The binder covers a patch of strands and adjoining loops on the PRC barrel domain of ribosome maturation factor RimM from Mycobacterium marinum. This surface mixes aliphatic side chains with acidic ones and with exposed backbone. The binder is a 119-residue nanobody.

Target sequence: EPDTYYDHQLEGLRVRTTAGQDVGVVAEVLHTGAGELLAVKCDSGEVLVPFVGAIVTSVSLDDRILEIDPPDGL

Starting nanobody: QVQLQESGGGLVQAGGSLRLSCAASGYSVSTYTNGWYRQAPGKEREFVAAIFSDGEEYYADSVKGRFTISRDNAKNTVYLQMNSLKPEDTAVYYCAAQYFSRRDPETYWGQGTQVTVSS

The predicted pose of the binder on its target:
Amino acid sequence: EPDTYYDHQLEGLRVRTTAGQDVGVVAEVLHTGAGELLAVKCDSGEVLVPFVGAIVTSVSLDDRILEIDPPDGL
Amino acid sequence: QVQLQESGGGLVQAGGSLRLSCAASGYSVSTYTNGWYRQAPGKEREFVAAIFSDGEEYYADSVKGRFTISRDNAKNTVYLQMNSLKPEDTAVYYCAAQYFSRRDPETYWGQGTQVTVSS
């Protein structure tokens, strides 16, 4: 969600797809002129996920889970 | 198999320009997210720029307005145009490609090309 979150709230969240696949863990929030990117640490190194409502479907700080529904080839 | 080959690095004076190329094979640059990262000696690798499959471009604040990422689908190549270069831009630059599906997220990395900006 493009709601207001501090970087430290997002860092460490486990990232899963809406299909239930574990992607990785948010290692860093990259602040750009076009918006925020989540740098998600995974086995192949890093995946960049735009922090926008079209892709990030939920953020649960209580469960420490960030859910995404990415298009193919993100 | 996915392969990425960077080129175009070198020595340039501060204020100068360079264009890096990343020749891709094993996938189409139009369907993946492509990016550039850099790593200076003794520092962690840092994000520079990315162009997503839908064409959205993202830039680190330190390079915004000076660097432009682009792609040429016919040549299957990703570029980083670097203008107004500064000594702090000195680093090894890596291109990366991410293929992210609900089943099999992967990122592929090139070998890197050195950019050195002298004062």

Numbering runs sequentially along each chain, with no antibody scheme, and residues belong to the binder unless assigned to RimM. All structures are computed, and each effect comes from comparing modelled interfaces, not from measurement. Every candidate is built on, and judged against, the best design so far, called the template.

## Candidate 1: Gln98Trp and Arg102His

Against the starting template, Gln98Trp with Arg102His is predicted to make a far poorer binder. In CDR3, Gln98 lies against RimM Val47, Leu48 and Leu74 and hydrogen-bonds to the backbone of both leucines, while Arg102 forms a salt bridge with RimM Asp69. The variant cannot be placed reliably. Tryptophan probably cannot reproduce the amide's bonds, and histidine is shorter than arginine and mostly uncharged.

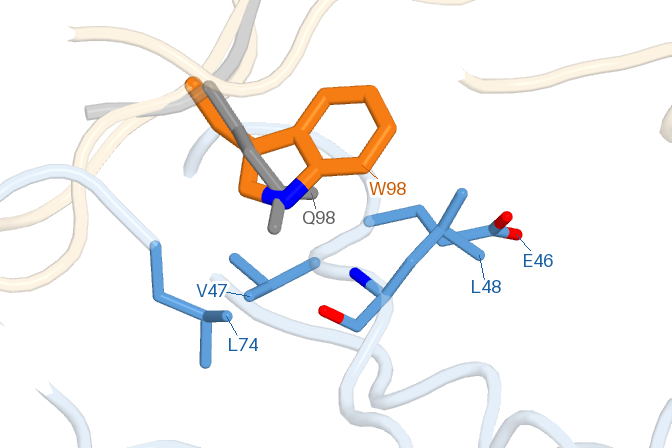
Gln98Trp laid onto the template's pose near RimM Val47, Leu48 and Leu74, with the old side chain gray, the new orange and target residues blue. Here and below, any dashes link polar atoms that lie close in one sampled model; the text goes by what most predictions agree on, which may be fewer bonds.

## Candidate 2: Ala50Ser and Arg103Gln

The computed outcome of Ala50Ser and Arg103Gln is a large loss of engagement. Ala50 in CDR2 only grazes RimM Leu48, as Arg103 in CDR3 does RimM Gln21, yet no dependable binding mode remains. A hydroxyl may be unwelcome beside leucine, but such light contacts do not explain the size of the loss.

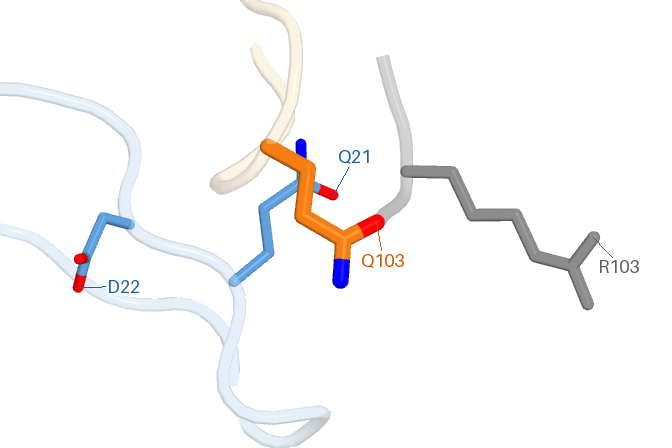
Arg103Gln superimposed on the template's pose, beside RimM Gln21 and Asp22.

## Candidate 3: Thr33Trp and Arg102Val

The Thr33Trp and Arg102Val mutant is predicted to be strongly affinity-reducing. Thr33 in CDR1 sits at the edge of RimM Gly73 and Leu74, where an indole may not fit, and valine cannot keep the salt bridge to RimM Asp69. The variant's position is uncertain, and either change could be responsible.

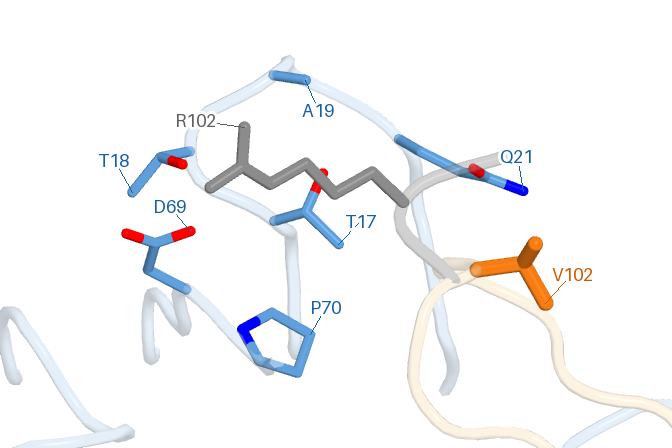
Arg102Val overlaid on the template's pose, near RimM Thr17, Ala19 and Asp69.

## Candidate 4: Glu57Leu and Tyr58Val

Next to the template, the Glu57Leu and Tyr58Val variant is expected to bind far worse. In CDR2, Glu57 hardly reaches RimM Ala34, whereas Tyr58 rests across RimM Thr32, Ala34, Leu37 and Pro50. No convincing complex emerges, perhaps because valine is too short to cover this largely nonpolar patch.

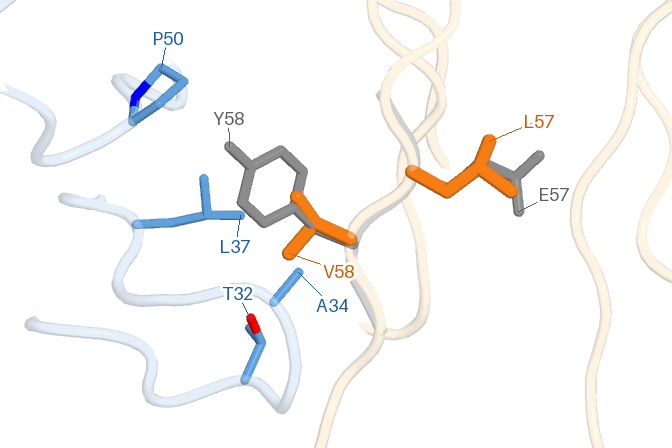
Tyr58Val and Glu57Leu set onto the template's pose, with RimM Thr32, Ala34, Leu37 and Pro50.

## Candidate 5: Tyr58Val and Arg102Thr

Tyr58Val with Arg102Thr is predicted to leave a much poorer binder than the template. The pair removes both the ring over RimM Leu37 and the charge facing RimM Asp69, and the model finds no reliable arrangement. The two losses cannot be separated.

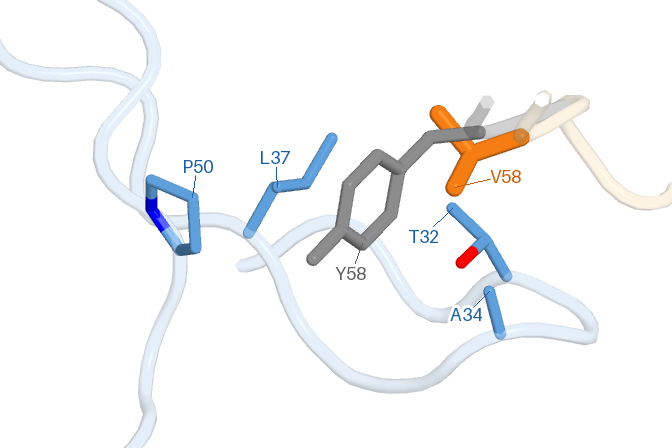
Tyr58Val with RimM Thr32, Ala34, Leu37 and Pro50.

## Candidate 6: Tyr58Arg and Tyr59Ala

For Tyr58Arg and Tyr59Ala, the modelled outcome is a steep fall in engagement. Placement is again doubtful. Arginine has length, but its charge probably suits the nonpolar patch under Tyr58 poorly. Tyr59 only brushes RimM Thr32, although its ring might support CDR2 itself.

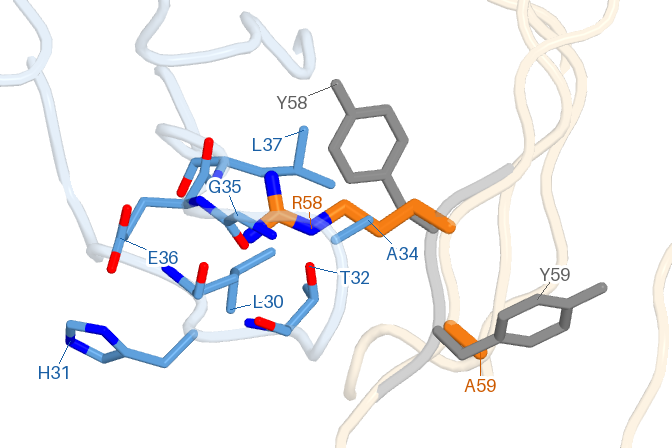
Tyr58Arg and Tyr59Ala laid onto the template's pose, near RimM Thr32, Ala34 and Leu37.

## Candidate 7: Phe100Leu and Thr107Ser

Prediction classes the Phe100Leu and Thr107Ser mutant as strongly affinity-enhancing. In CDR3, Leu100 keeps phenylalanine's packing against RimM Val23, Pro70 and Leu74 and its main-chain bonds to RimM Gly73 and Leu74, but gives up RimM Val47 and Ile68. Ser107 retains the hydrogen bonds to RimM Ser44 and Glu46 and now nestles against that serine. Elsewhere, Thr33 gains a hydrogen bond to the RimM Gly73 backbone, and Asp104 one to RimM Gln21.

Smaller side chains may let the loop seat more closely, although neither change is tested alone. Both are carried forward in the new template.

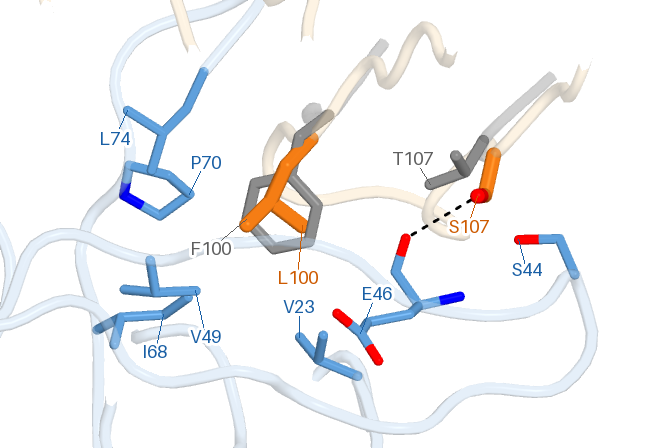
Phe100Leu and Thr107Ser among RimM Val23, Ser44, Glu46, Pro70 and Leu74.

## Candidate 8: Thr31His and Ser101Arg

Compared with the template, the Thr31His and Ser101Arg variant is computed to bind much worse. Thr31 in CDR1 skims RimM Gly73, and Ser101 in CDR3 lightly meets RimM Thr17, Pro70 and Asp72. The variant has no trustworthy orientation. Despite the nearby aspartate, arginine may crowd this rim, as may histidine.

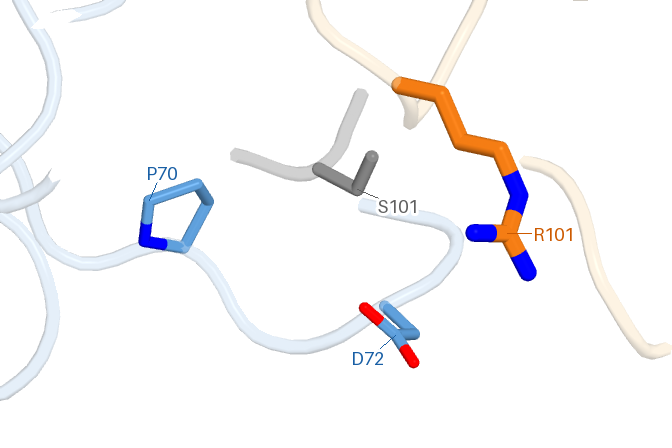
Ser101Arg superimposed on the template's pose, beside RimM Pro70 and Asp72.

## Candidate 9: Tyr32Trp and Asp104Ser

Against the template, Tyr32Trp with Asp104Ser is predicted to give a better binder. Position 32 in CDR1 stays in marginal contact with RimM Gly73, and Ser104 in CDR3 loses aspartate's hydrogen bond to RimM Gln21. That bond appears dispensable, but the contacts do not explain the gain. Both changes enter the template.

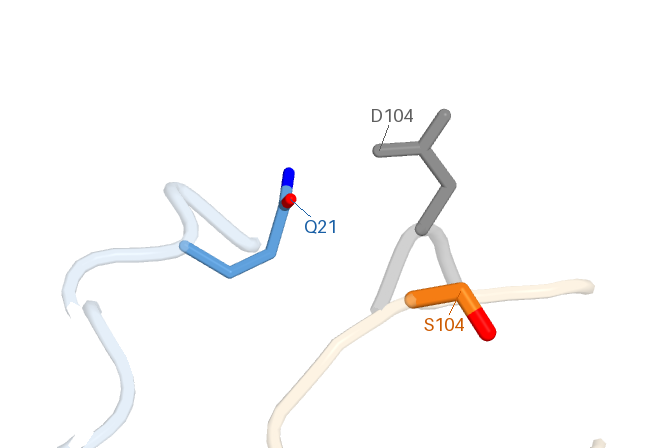
Asp104Ser beside RimM Gln21.

## Candidate 10: Gln98Arg and Arg102Ser

The predicted result of Gln98Arg and Arg102Ser is a large loss of engagement. Arginine brings charge to where Gln98 bonds to backbone among hydrophobic residues. Serine removes the side chain that pairs with RimM Asp69 and, in this template, leans on RimM Ala19. Either could explain why no credible complex forms in the model.

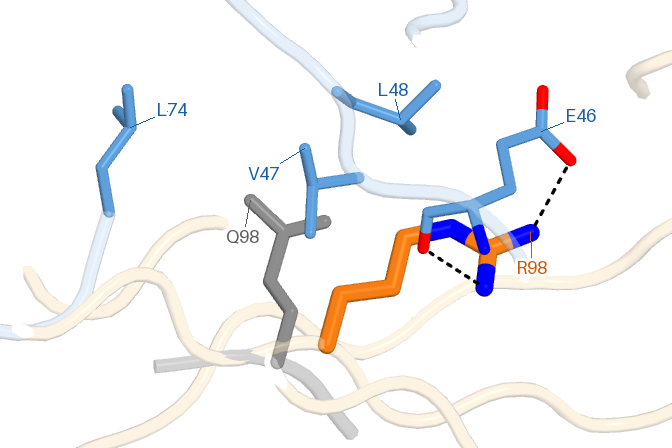
Gln98Arg with RimM Glu46, Val47, Leu48 and Leu74.

## Candidate 11: Arg103Tyr and Pro105Val

The Arg103Tyr and Pro105Val mutant is computed to be affinity-enhancing. Arg103 scarcely met RimM Gln21, whereas Tyr103 lies against RimM Ala19. Further along CDR3, Val105 keeps proline's contact with RimM Val23 and exchanges RimM Gln21 for Cys42. Tyr58 also gains RimM Gly35, and Leu100 reaches RimM Ile68. Broader nonpolar packing plausibly underlies the gain, and the pair is carried forward.

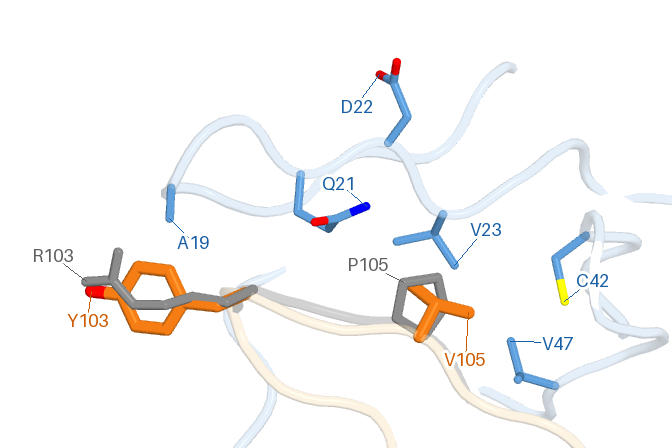
Pro105Val and Arg103Tyr with RimM Ala19, Gln21, Val23 and Cys42.

## Candidate 12: Thr31Tyr and Tyr58Met

The Thr31Tyr and Tyr58Met variant is expected to bind about as well as the template. Position 31 still only grazes RimM Gly73. Met58 holds RimM Ala34 and Leu37 but releases the rest of tyrosine's patch. Among other shifts, Ser53 loses a hydrogen bond to RimM Gly73, while Trp109 gains packing against RimM Glu46. A long, uncharged chain can apparently stand in for the ring. The template is retained.

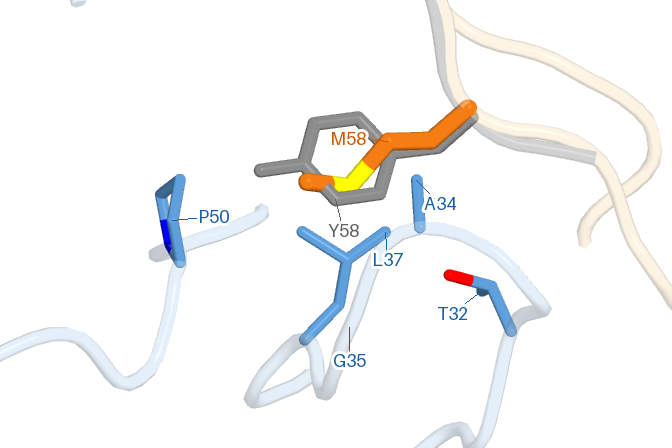
Tyr58Met with RimM Thr32, Ala34, Gly35, Leu37 and Pro50.

## Candidate 13: Phe52Leu and Tyr103Leu

Phe52Leu with Tyr103Leu is predicted to leave binding essentially unchanged from the template. Phe52 in CDR2 spans RimM Leu37, Leu48, Pro50 and Leu74, and leucine keeps only the last. Leu103 makes just glancing contact with RimM Ala19 and Gln21. New packing of Leu100 against RimM Val47 and Trp109 against RimM Glu46 may offset these and other losses. Neither change is kept.

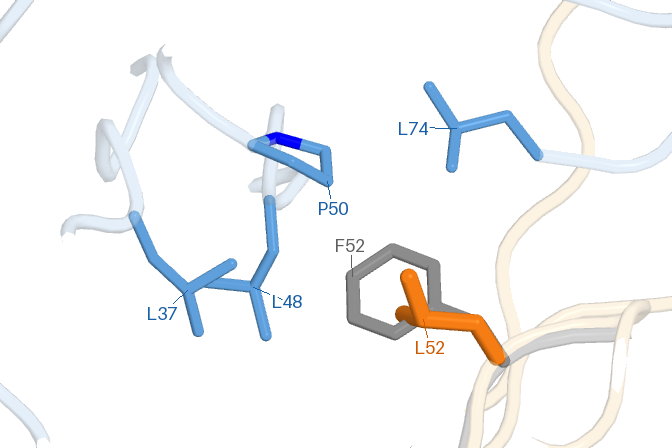
Phe52Leu with RimM Leu37, Leu48, Pro50 and Leu74.

## Candidate 14: Tyr103Ser and Ser107Thr

The modelled outcome of Tyr103Ser and Ser107Thr is no appreciable change in engagement. Ser103 lets go of RimM Ala19, and the restored Thr107 hydrogen-bonds to RimM Ser44 but not Glu46. Unless the effects cancel, neither Tyr103 nor Ser107 seems essential to the earlier gains. The template stands.

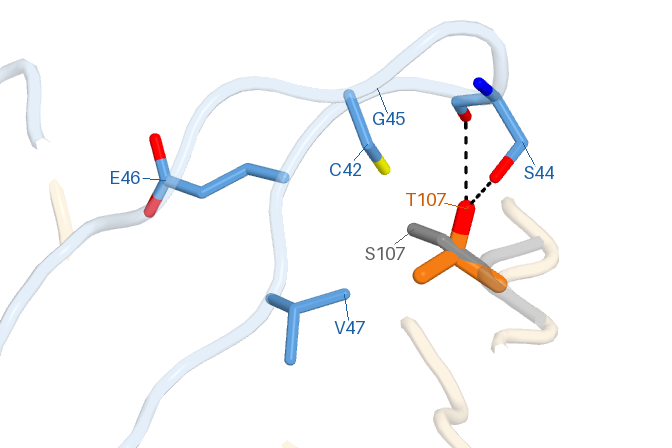
Ser107Thr near RimM Ser44, Gly45 and Glu46.

## Candidate 15: Tyr99Asn and Glu106Pro

By prediction, the Tyr99Asn and Glu106Pro mutant is sharply affinity-reducing. In CDR3, Tyr99 rests on RimM Asp72 and Gly73, while Glu106 only skirts RimM Ser44 and Val47. The variant's placement is unresolved. Asparagine offers less packing surface, and proline, which restricts the backbone and lacks an amide hydrogen, may distort the loop.

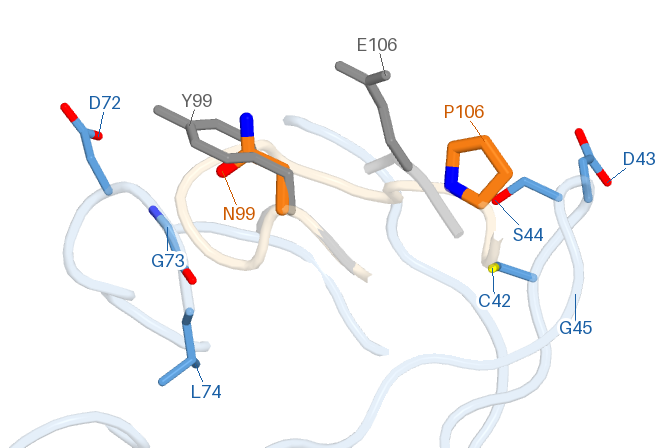
Tyr99Asn and Glu106Pro overlaid on the template's pose, near RimM Ser44, Asp72 and Gly73.

## Candidate 16: Tyr99Val and Ser104Tyr

Next to the template, the Tyr99Val and Ser104Tyr variant is predicted to bind about equally well. Val99 trades tyrosine's packing for faint contact with RimM Gly73 and Leu74, and position 104 stays on the fringe of RimM Gln21. Thr33 and Ser53 lose hydrogen bonds to RimM Gly73, while Glu106 and Ser107 gain bonds to RimM Ser44, possibly in compensation. A ring at position 99 thus seems optional. Neither change is adopted.

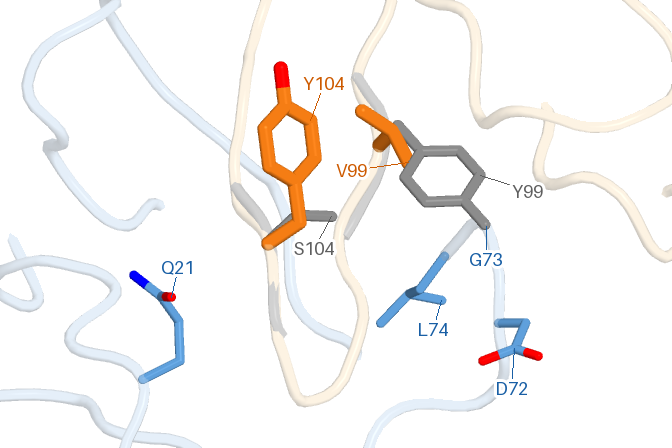
Tyr99Val and Ser104Tyr with RimM Gln21, Asp72, Gly73 and Leu74.

## The resulting design and the target's preferences

Candidate 11 is the best design overall and is predicted to bind far better than the start. It carries Tyr32Trp, Phe100Leu, Arg103Tyr, Asp104Ser, Pro105Val and Thr107Ser.

Final sequence: QVQLQESGGGLVQAGGSLRLSCAASGYSVSTWTNGWYRQAPGKEREFVAAIFSDGEEYYADSVKGRFTISRDNAKNTVYLQMNSLKPEDTAVYYCAAQYLSRYSVESYWGQGTQVTVSS

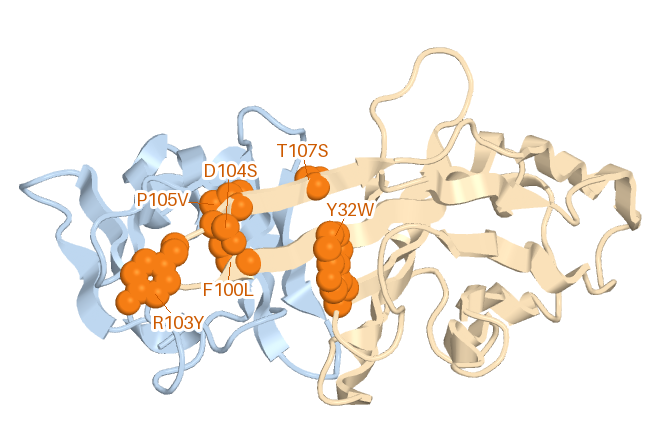
The final complex, with RimM pale blue, the binder pale orange and side chains that differ from the start as orange spheres.

The predictions favor a CDR3 that combines bonds to the target's backbone with compact hydrophobic packing. Gln98 supplies an amide for the backbone of RimM Leu48 and Leu74, Leu100 and Val105 supply aliphatic groups around RimM Val23, and Arg102 supplies a long cation for RimM Asp69. A small hydroxyl residue at position 107 suits RimM Ser44.

Outside CDR3, the favored designs cover the patch around RimM Leu37 with large, uncharged side chains: framework Phe47, phenylalanine or leucine at position 52, and tyrosine or methionine at position 58. Framework Tyr37 hydrogen-bonds to RimM Glu46 but, like Phe47, is never varied. Binder positions 103 and 104 accept varied chemistry.

Because the changes come in pairs, each warning is an inference. The predictions argue against replacing Gln98 or Arg102 and against a short or charged residue at position 58. More tentatively, they disfavor bulk at positions 33 and 101, serine at position 50 and proline at position 106.